User: What is the target, and where does the binder sit?

Reply: The target is the disulfide bond formation protein DsbA from Streptomyces. The site is a mostly helical surface mixing acidic and hydrophobic side chains. All structures and binding outcomes here are computed predictions, not experimental measurements.

User: The target sequence is: MSDSTPAAPVVLDLWCDLECPDCHRALDDVRALRARYGDRVEIRLRHFPLEKHKHAYAAAQAAEEAIEQGRGWPYIEALLARTDDLSGTGEPVLLDVARELGLDVEELDTALIDGRHLLIVDADHAEGKAIGVTGTPTYVIGEERLDGGKSQDGLRERIEEIIDGTQAARGR

The starting design, a 64-residue minibinder, is: MFDEAIALVRRLIAAVPDPDSLKGDMYRLQLDILENARDGRFPRGSKRARRARKLHRSAMRRLR

Computed backbone of the complex, before any changes:
């Protein structure tokens, strides 16, 4: 009797603008889903900087540099807790968060100047538009796109339903 | 070494709706960095050579 191969995790893409306060609330869902599903879910941050947010492209690039330095999620969480500061003060906040987390701040500043991560951020943004993302946060899981904008009521339950259904269908 | 990244960035420059935009400016800067690195104009171990390699890595990530 052949066993199933080890099941790949269910992929959940969180389309996020790091200047968006609503994306801060989405972090509770991320933490809860990781706690419940462990390695059965892979939660990926996908960049969708909104045109109305003056610093969102820079914030996304800074997050990519933090990922390269091994502190991606701590940086993303810290930055999302300070969206008012980012909107008001601007890009110095990106360096302040990096400094507080012990990142190589000079390298992060250099990455913002040369735009090396724009390649990834811009690719994400184009893909998000192509699949119909129009606001943040937006969850994409399987073939379902879930708008988590101003209200996230019932959204985590729906995501869990999809994860559970996908796991059942793959023959566990 | 840098040829695929250069080709990518050239396509991105050509696709920018407003060639005078900040995005267009950034991609043209990246092209210049990559072409100079391809042509051996940055001393081995220099900051500029390191910057070019990091940029190349980002381009390769995008191509995947």

Each step mutates the parent, the best design so far. What do binder mutations S58→R, A59→L and R62→K do?

Reply: In helix 3, S58 hydrogen-bonds to the target's R116 backbone, A59 grazes target L119, and R62 contacts target L119 and A123. The trio is predicted to impair binding greatly. No reliable pose emerges, so the cause is unclear.

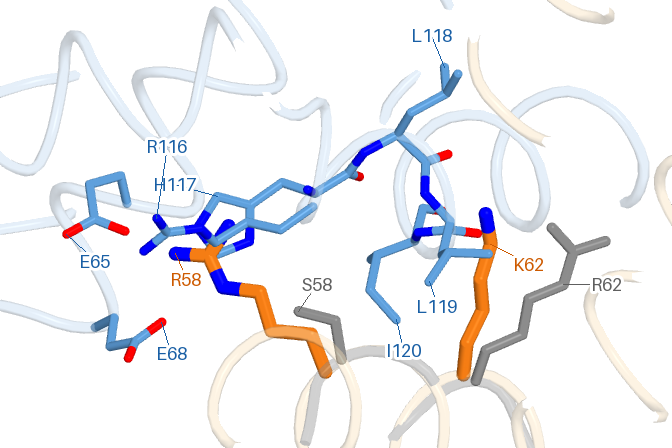
S58→R and R62→K overlaid on the parent's pose near target R116 and L119, with old side chains gray, new ones orange and target residues blue. Throughout, dashed lines are the polar contacts of just the one model drawn; the description keeps to bonds found in a majority of the models.

User: What about L55→I?

Reply: L55, in helix 3, rests against target R116. This mutation is predicted to improve binding and is carried forward. I55 keeps that contact, while binder L12 gains target L119 and D122, and binder Y27 bonds to the target's L118 backbone. Binder R61 and R62 lose some contacts. Isoleucine's branching near the backbone may reseat the helices.

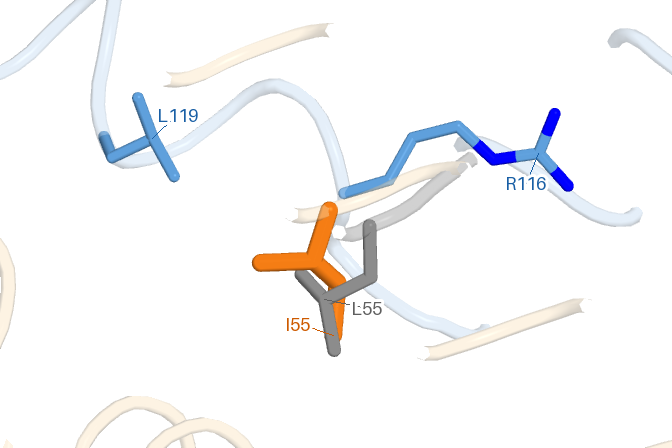
L55→I beside target R116 and L119.

User: And M26→A, E35→R and R50→K?

Reply: In helix 2, M26 lies against target D114 and G115, and E35 has no stable partner. R50, in helix 3, forms a salt bridge with target E107. Predicted binding is essentially unchanged, so the parent stays. K50 loses the bridge, while binder L29 and Q30 gain contacts around target D114 and binder L12 loses its packing. Gains and losses may cancel.

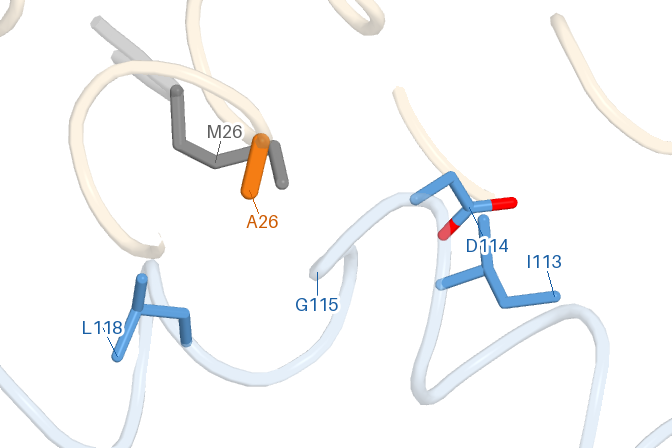
M26→A near target I113, D114 and G115.

User: How do L12→V, R50→L and R51→A fare?

Reply: L12, in helix 1, touches target L119 and D122. R50 pairs with target E107, and R51 packs against target D114 and bonds to its backbone. Together they are predicted to impair binding severely. V12 still reaches L119, but L50 and A51 hold nothing steadily, suggesting a lost grip on the acidic patch.

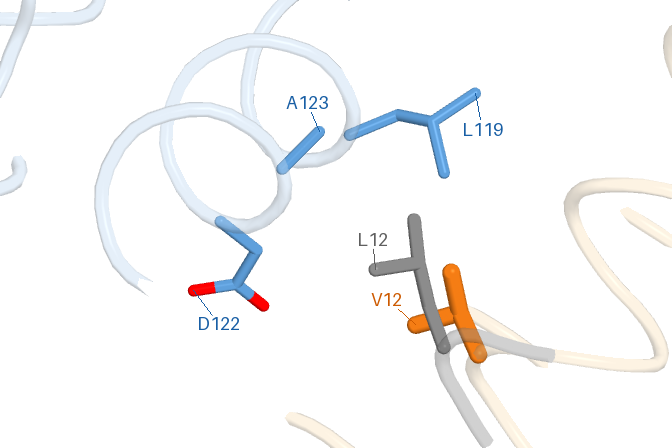
L12→V near target L119 and D122.

User: What happens with K23→F, R51→Y and I55→K?

Reply: K23, in helix 2, forms a salt bridge with target D122, while R51 and I55 contact target D114 and R116 respectively. A large impairment of binding is predicted, with no dependable pose. Removing positive charges near acids while adding one beside R116 may contribute.

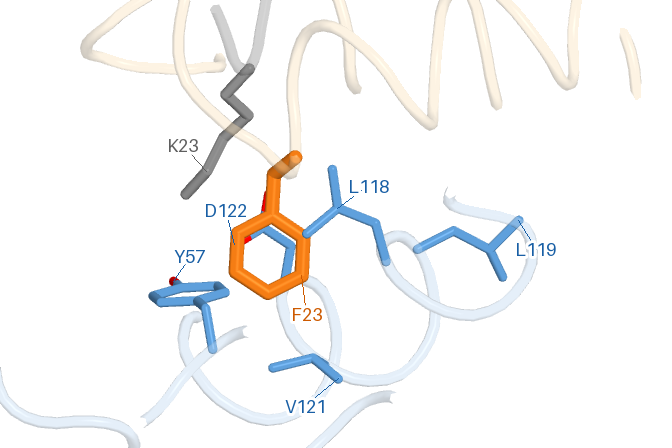
K23→F overlaid on the parent's pose near target L118 and D122.

User: And R50→K alone?

Reply: R50 pairs with target E107, close to target R116. The swap is predicted to impair binding. K50 only brushes E107, so arginine's reach and broad charged group probably matter beyond charge alone.

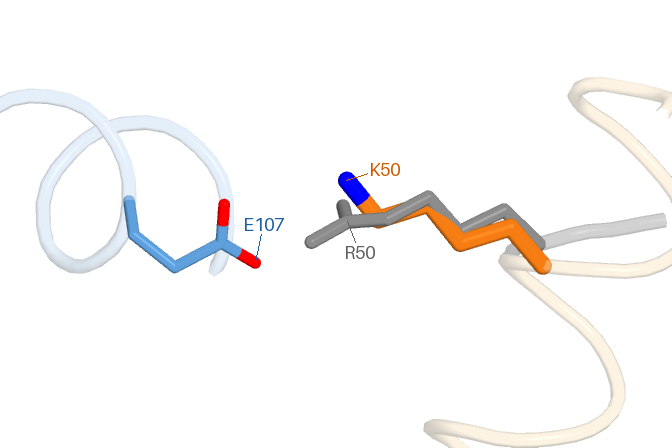
R50→K beside target E107.

User: What of K23→L, I55→L and S58→K?

Reply: K23 pairs with target D122, I55 leans on target R116, and S58 hydrogen-bonds to target H117 and the R116 backbone. This set is predicted to impair binding sharply, and the binder cannot be placed reliably. Removing a salt bridge may compound the loss of the favored isoleucine.

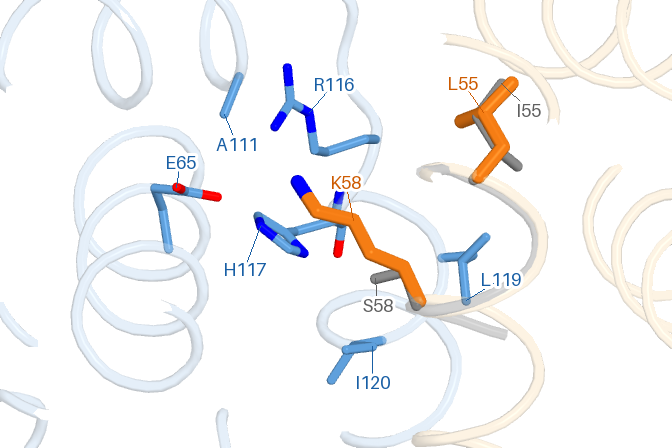
S58→K and I55→L overlaid on the parent's pose near target R116 and H117.

User: How about R51→K, K54→Q and R62→Y?

Reply: R51 holds target D114, and K54 lies against target R116. R62 now forms salt bridges with target D124 and E127 and packs against I120 and A123. The prediction is greatly impaired binding, without a settled pose. Less positive charge facing an acidic surface is a plausible cause.

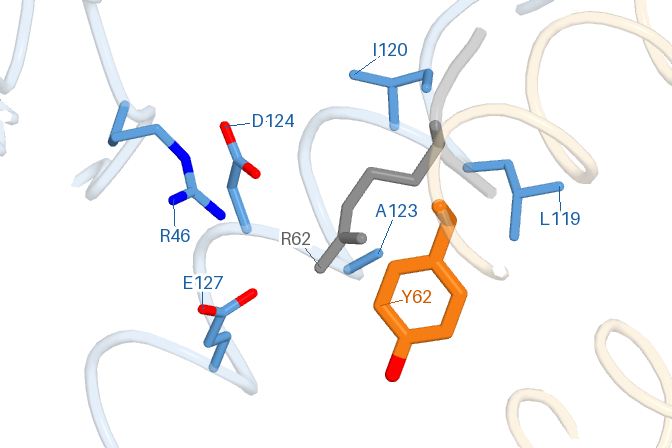
R62→Y near target A123, D124 and E127.

User: And D3→E, R50→K and K54→R?

Reply: D3, in helix 1, has no lasting target contact. R50 pairs with target E107, and K54 touches target R116. These are predicted to impair binding markedly. R54 takes up the E107 bridge as K50 disengages, and binder R51 stops packing against target D114. R50→K is unfavorable alone, but the others' shares are unknown.

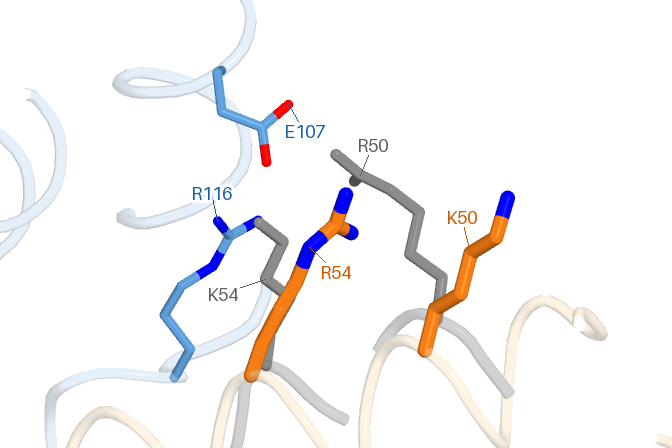
K54→R and R50→K near target E107 and R116.

User: What does R51→H do?

Reply: R51 packs against target D114 and bonds to its backbone. Histidine here is predicted to impair binding greatly. H51 keeps both contacts, so they do not explain the result. The loss of positive charge may matter, as may contacts lost by binder M26 and Y27.

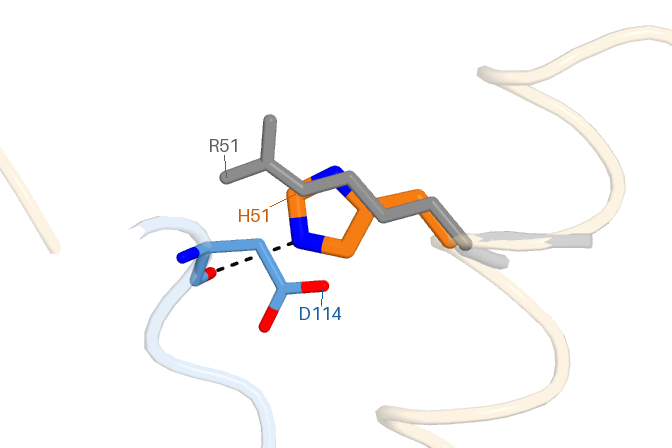
R51→H beside target D114.

User: What about R50→K, R51→A and R62→K?

Reply: These arginines engage target acids: R50 meets E107, R51 meets D114, and R62 meets D124 and E127. Replacing them is predicted to impair binding heavily. K50 keeps its bridge, but A51 scarcely reaches D114 and K62 retains only packing against target A123. Weaker electrostatic attraction is the likely reason.

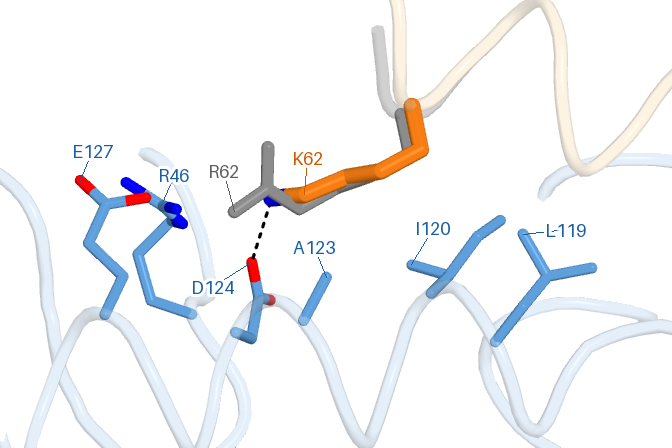
R62→K near target A123, D124 and E127.

User: And I55→M?

Reply: I55 sits against target R116. Methionine is predicted to impair binding. It still touches R116, but helix 1 gains contacts while binder K23 and M26 lose packing. A flexible, unbranched chain may position the helices less well than isoleucine.

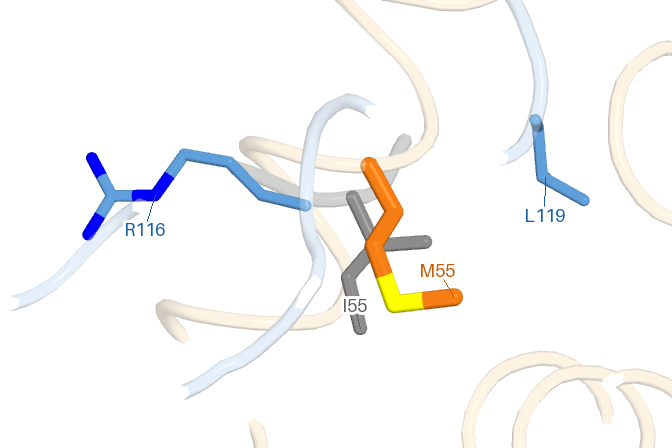
I55→M beside target R116 and L119.

User: How do R50→N, K54→N and R57→E fare?

Reply: R50 and R57 pair with target E107 and E68 respectively, and K54 touches target R116. Binding is predicted to be severely impaired, and no trustworthy pose results. Helix 3 loses positive charge, and E57 would probably repel E68.

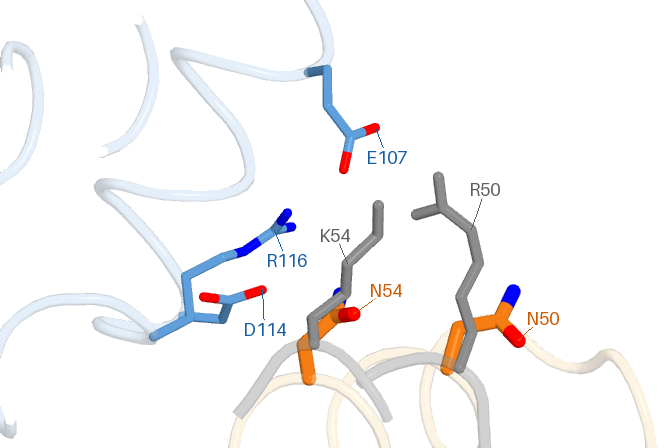
K54→N and R50→N near target E107, D114 and R116.

User: What happens with L8→E, A59→T and R61→F?

Reply: L8, in helix 1, skims target L119, A59 packs against it, and R61 bridges to target E64 and E68. The combination is predicted to impair binding greatly, leaving the pose uncertain. Polar groups beside a leucine and lost salt bridges could both contribute.

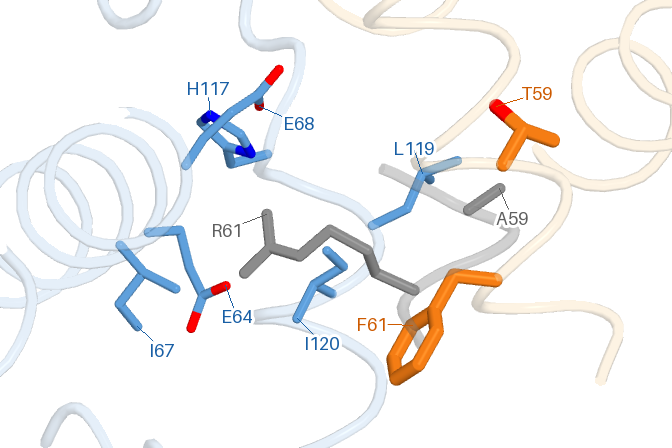
R61→F and A59→T near target E64, E68 and L119.

User: And M26→A, D32→E and R48→E?

Reply: M26 covers target D114 and G115, while D32 in helix 2 and R48 in helix 3 lack steady target partners. This step is predicted to improve binding and becomes the parent. Neither glutamate engages the target, and A26 hardly does. Binder L29 gains target I113 and D114, and binder Q30 bonds to the D114 backbone, though binder L12 and Y27 lose contacts. The same shift accompanies the earlier M26→A step, so alanine may let helix 2 settle closer, a benefit perhaps masked there by R50→K. No variant isolates it, however.

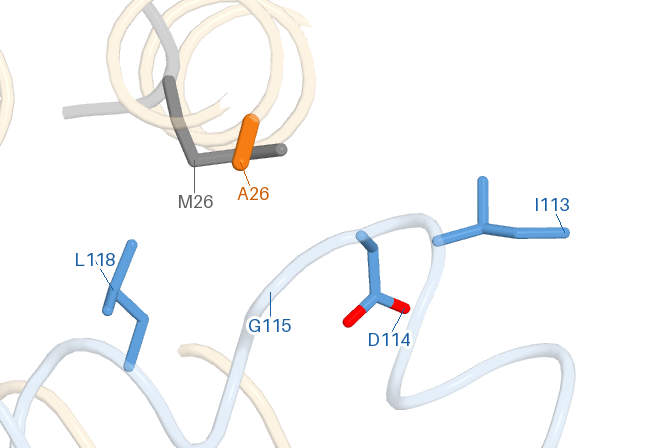
M26→A near target I113, D114, G115 and L118.

User: What of K54→R, S58→P and A59→L?

Reply: K54 now pairs with target E107 and touches R116. S58 bonds to the target's R116 backbone and packs against L119, which A59 grazes. The set is predicted to improve binding, and all three are kept. R54 adds packing to the E107 bridge, P58 and L59 make only glancing contact, and binder L12 regains L119, while binder R61 loses its bridge. Arginine may help, but it also appears in an earlier unfavorable set, so credit remains uncertain.

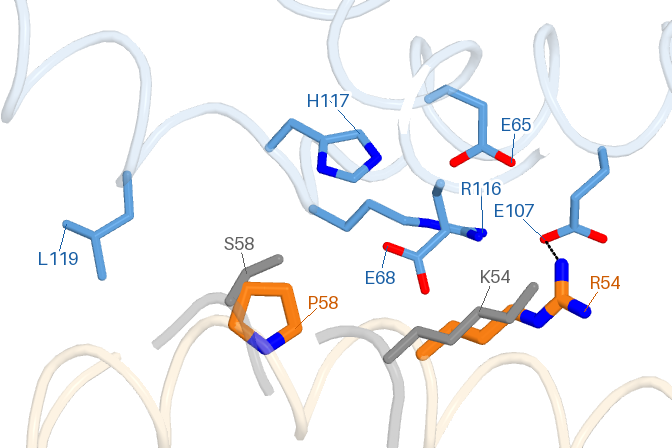
K54→R and S58→P near target E107, R116 and L119.

User: How about L29→K, I55→M and L59→K?

Reply: L29 packs against target I113 and D114, I55 now meets D114, and L59 brushes target L119. These mutations are predicted to impair binding sharply, with no reliable placement. Lysines may suit the hydrophobic contacts poorly, and I55→M is unfavorable alone in an earlier parent.

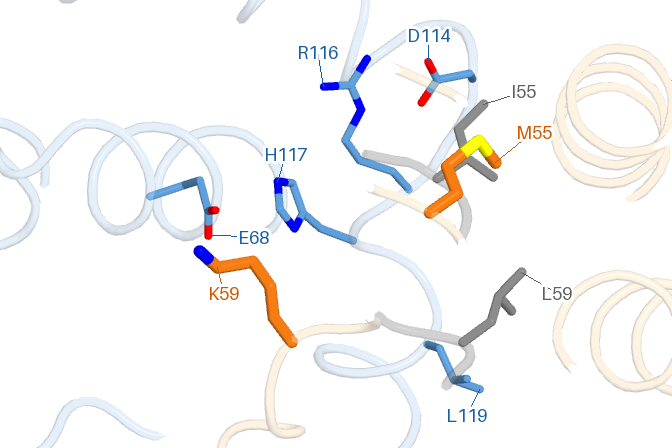
I55→M and L59→K overlaid on the parent's pose near target D114, R116 and L119.

User: And L29→A?

Reply: L29, in helix 2, rests on target I113 and D114. Shortening it is predicted to impair binding greatly. No convincing pose remains, suggesting that leucine's bulk anchors this parent.

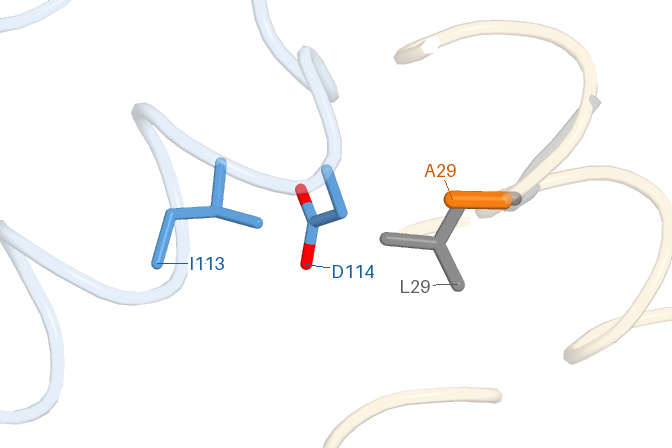
L29→A overlaid on the parent's pose beside target I113 and D114.

User: Which design is best overall?

Reply: The parent carrying M26→A, D32→E, R48→E, K54→R, L55→I, S58→P and A59→L is predicted to bind far better than the start. Its sequence is: MFDEAIALVRRLIAAVPDPDSLKGDAYRLQLEILENARDGRFPRGSKEARRARRIHRPLMRRLR

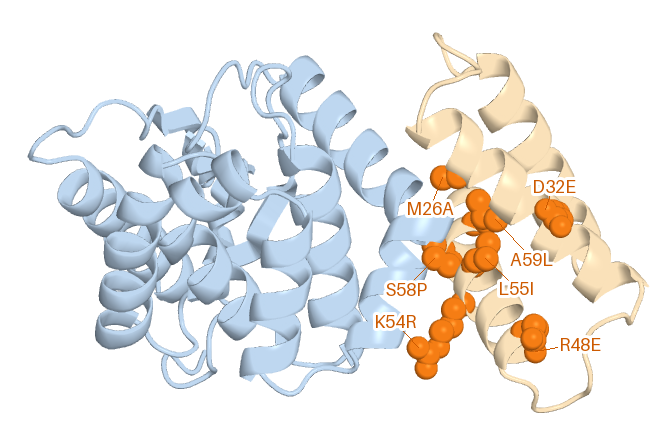
The final complex, with the target pale blue, the binder pale orange and side chains that differ from the start as orange spheres.

User: What does this target want from a binder?

Reply: The predictions favor positive side chains facing its acids. Binder K23, K47, R51, R54 and R57 pair with target D122, E106, D114, E107 and E68 respectively. Single mutations favor arginine over histidine at binder position 51 and over lysine at 50, although R50 has no steady contact in the final complex.

They also favor hydrophobic packing beside those charges: binder L29 against target I113 and D114, binder Y27 against target L118, and binder L12 against target L119, which binder R62 also touches. Binder Q30 adds hydrogen bonds to the target's D114 and G115 backbone. Isoleucine is preferred to leucine or methionine at binder position 55, and a small residue at 26 may help.

The predictions argue against shrinking L29, replacing R51 or stripping positive charge from the target-facing side of helix 3. Extra charge is not automatically useful: lysine at binder positions 29, 55, 58 or 59 appears only in combinations predicted to bind far worse.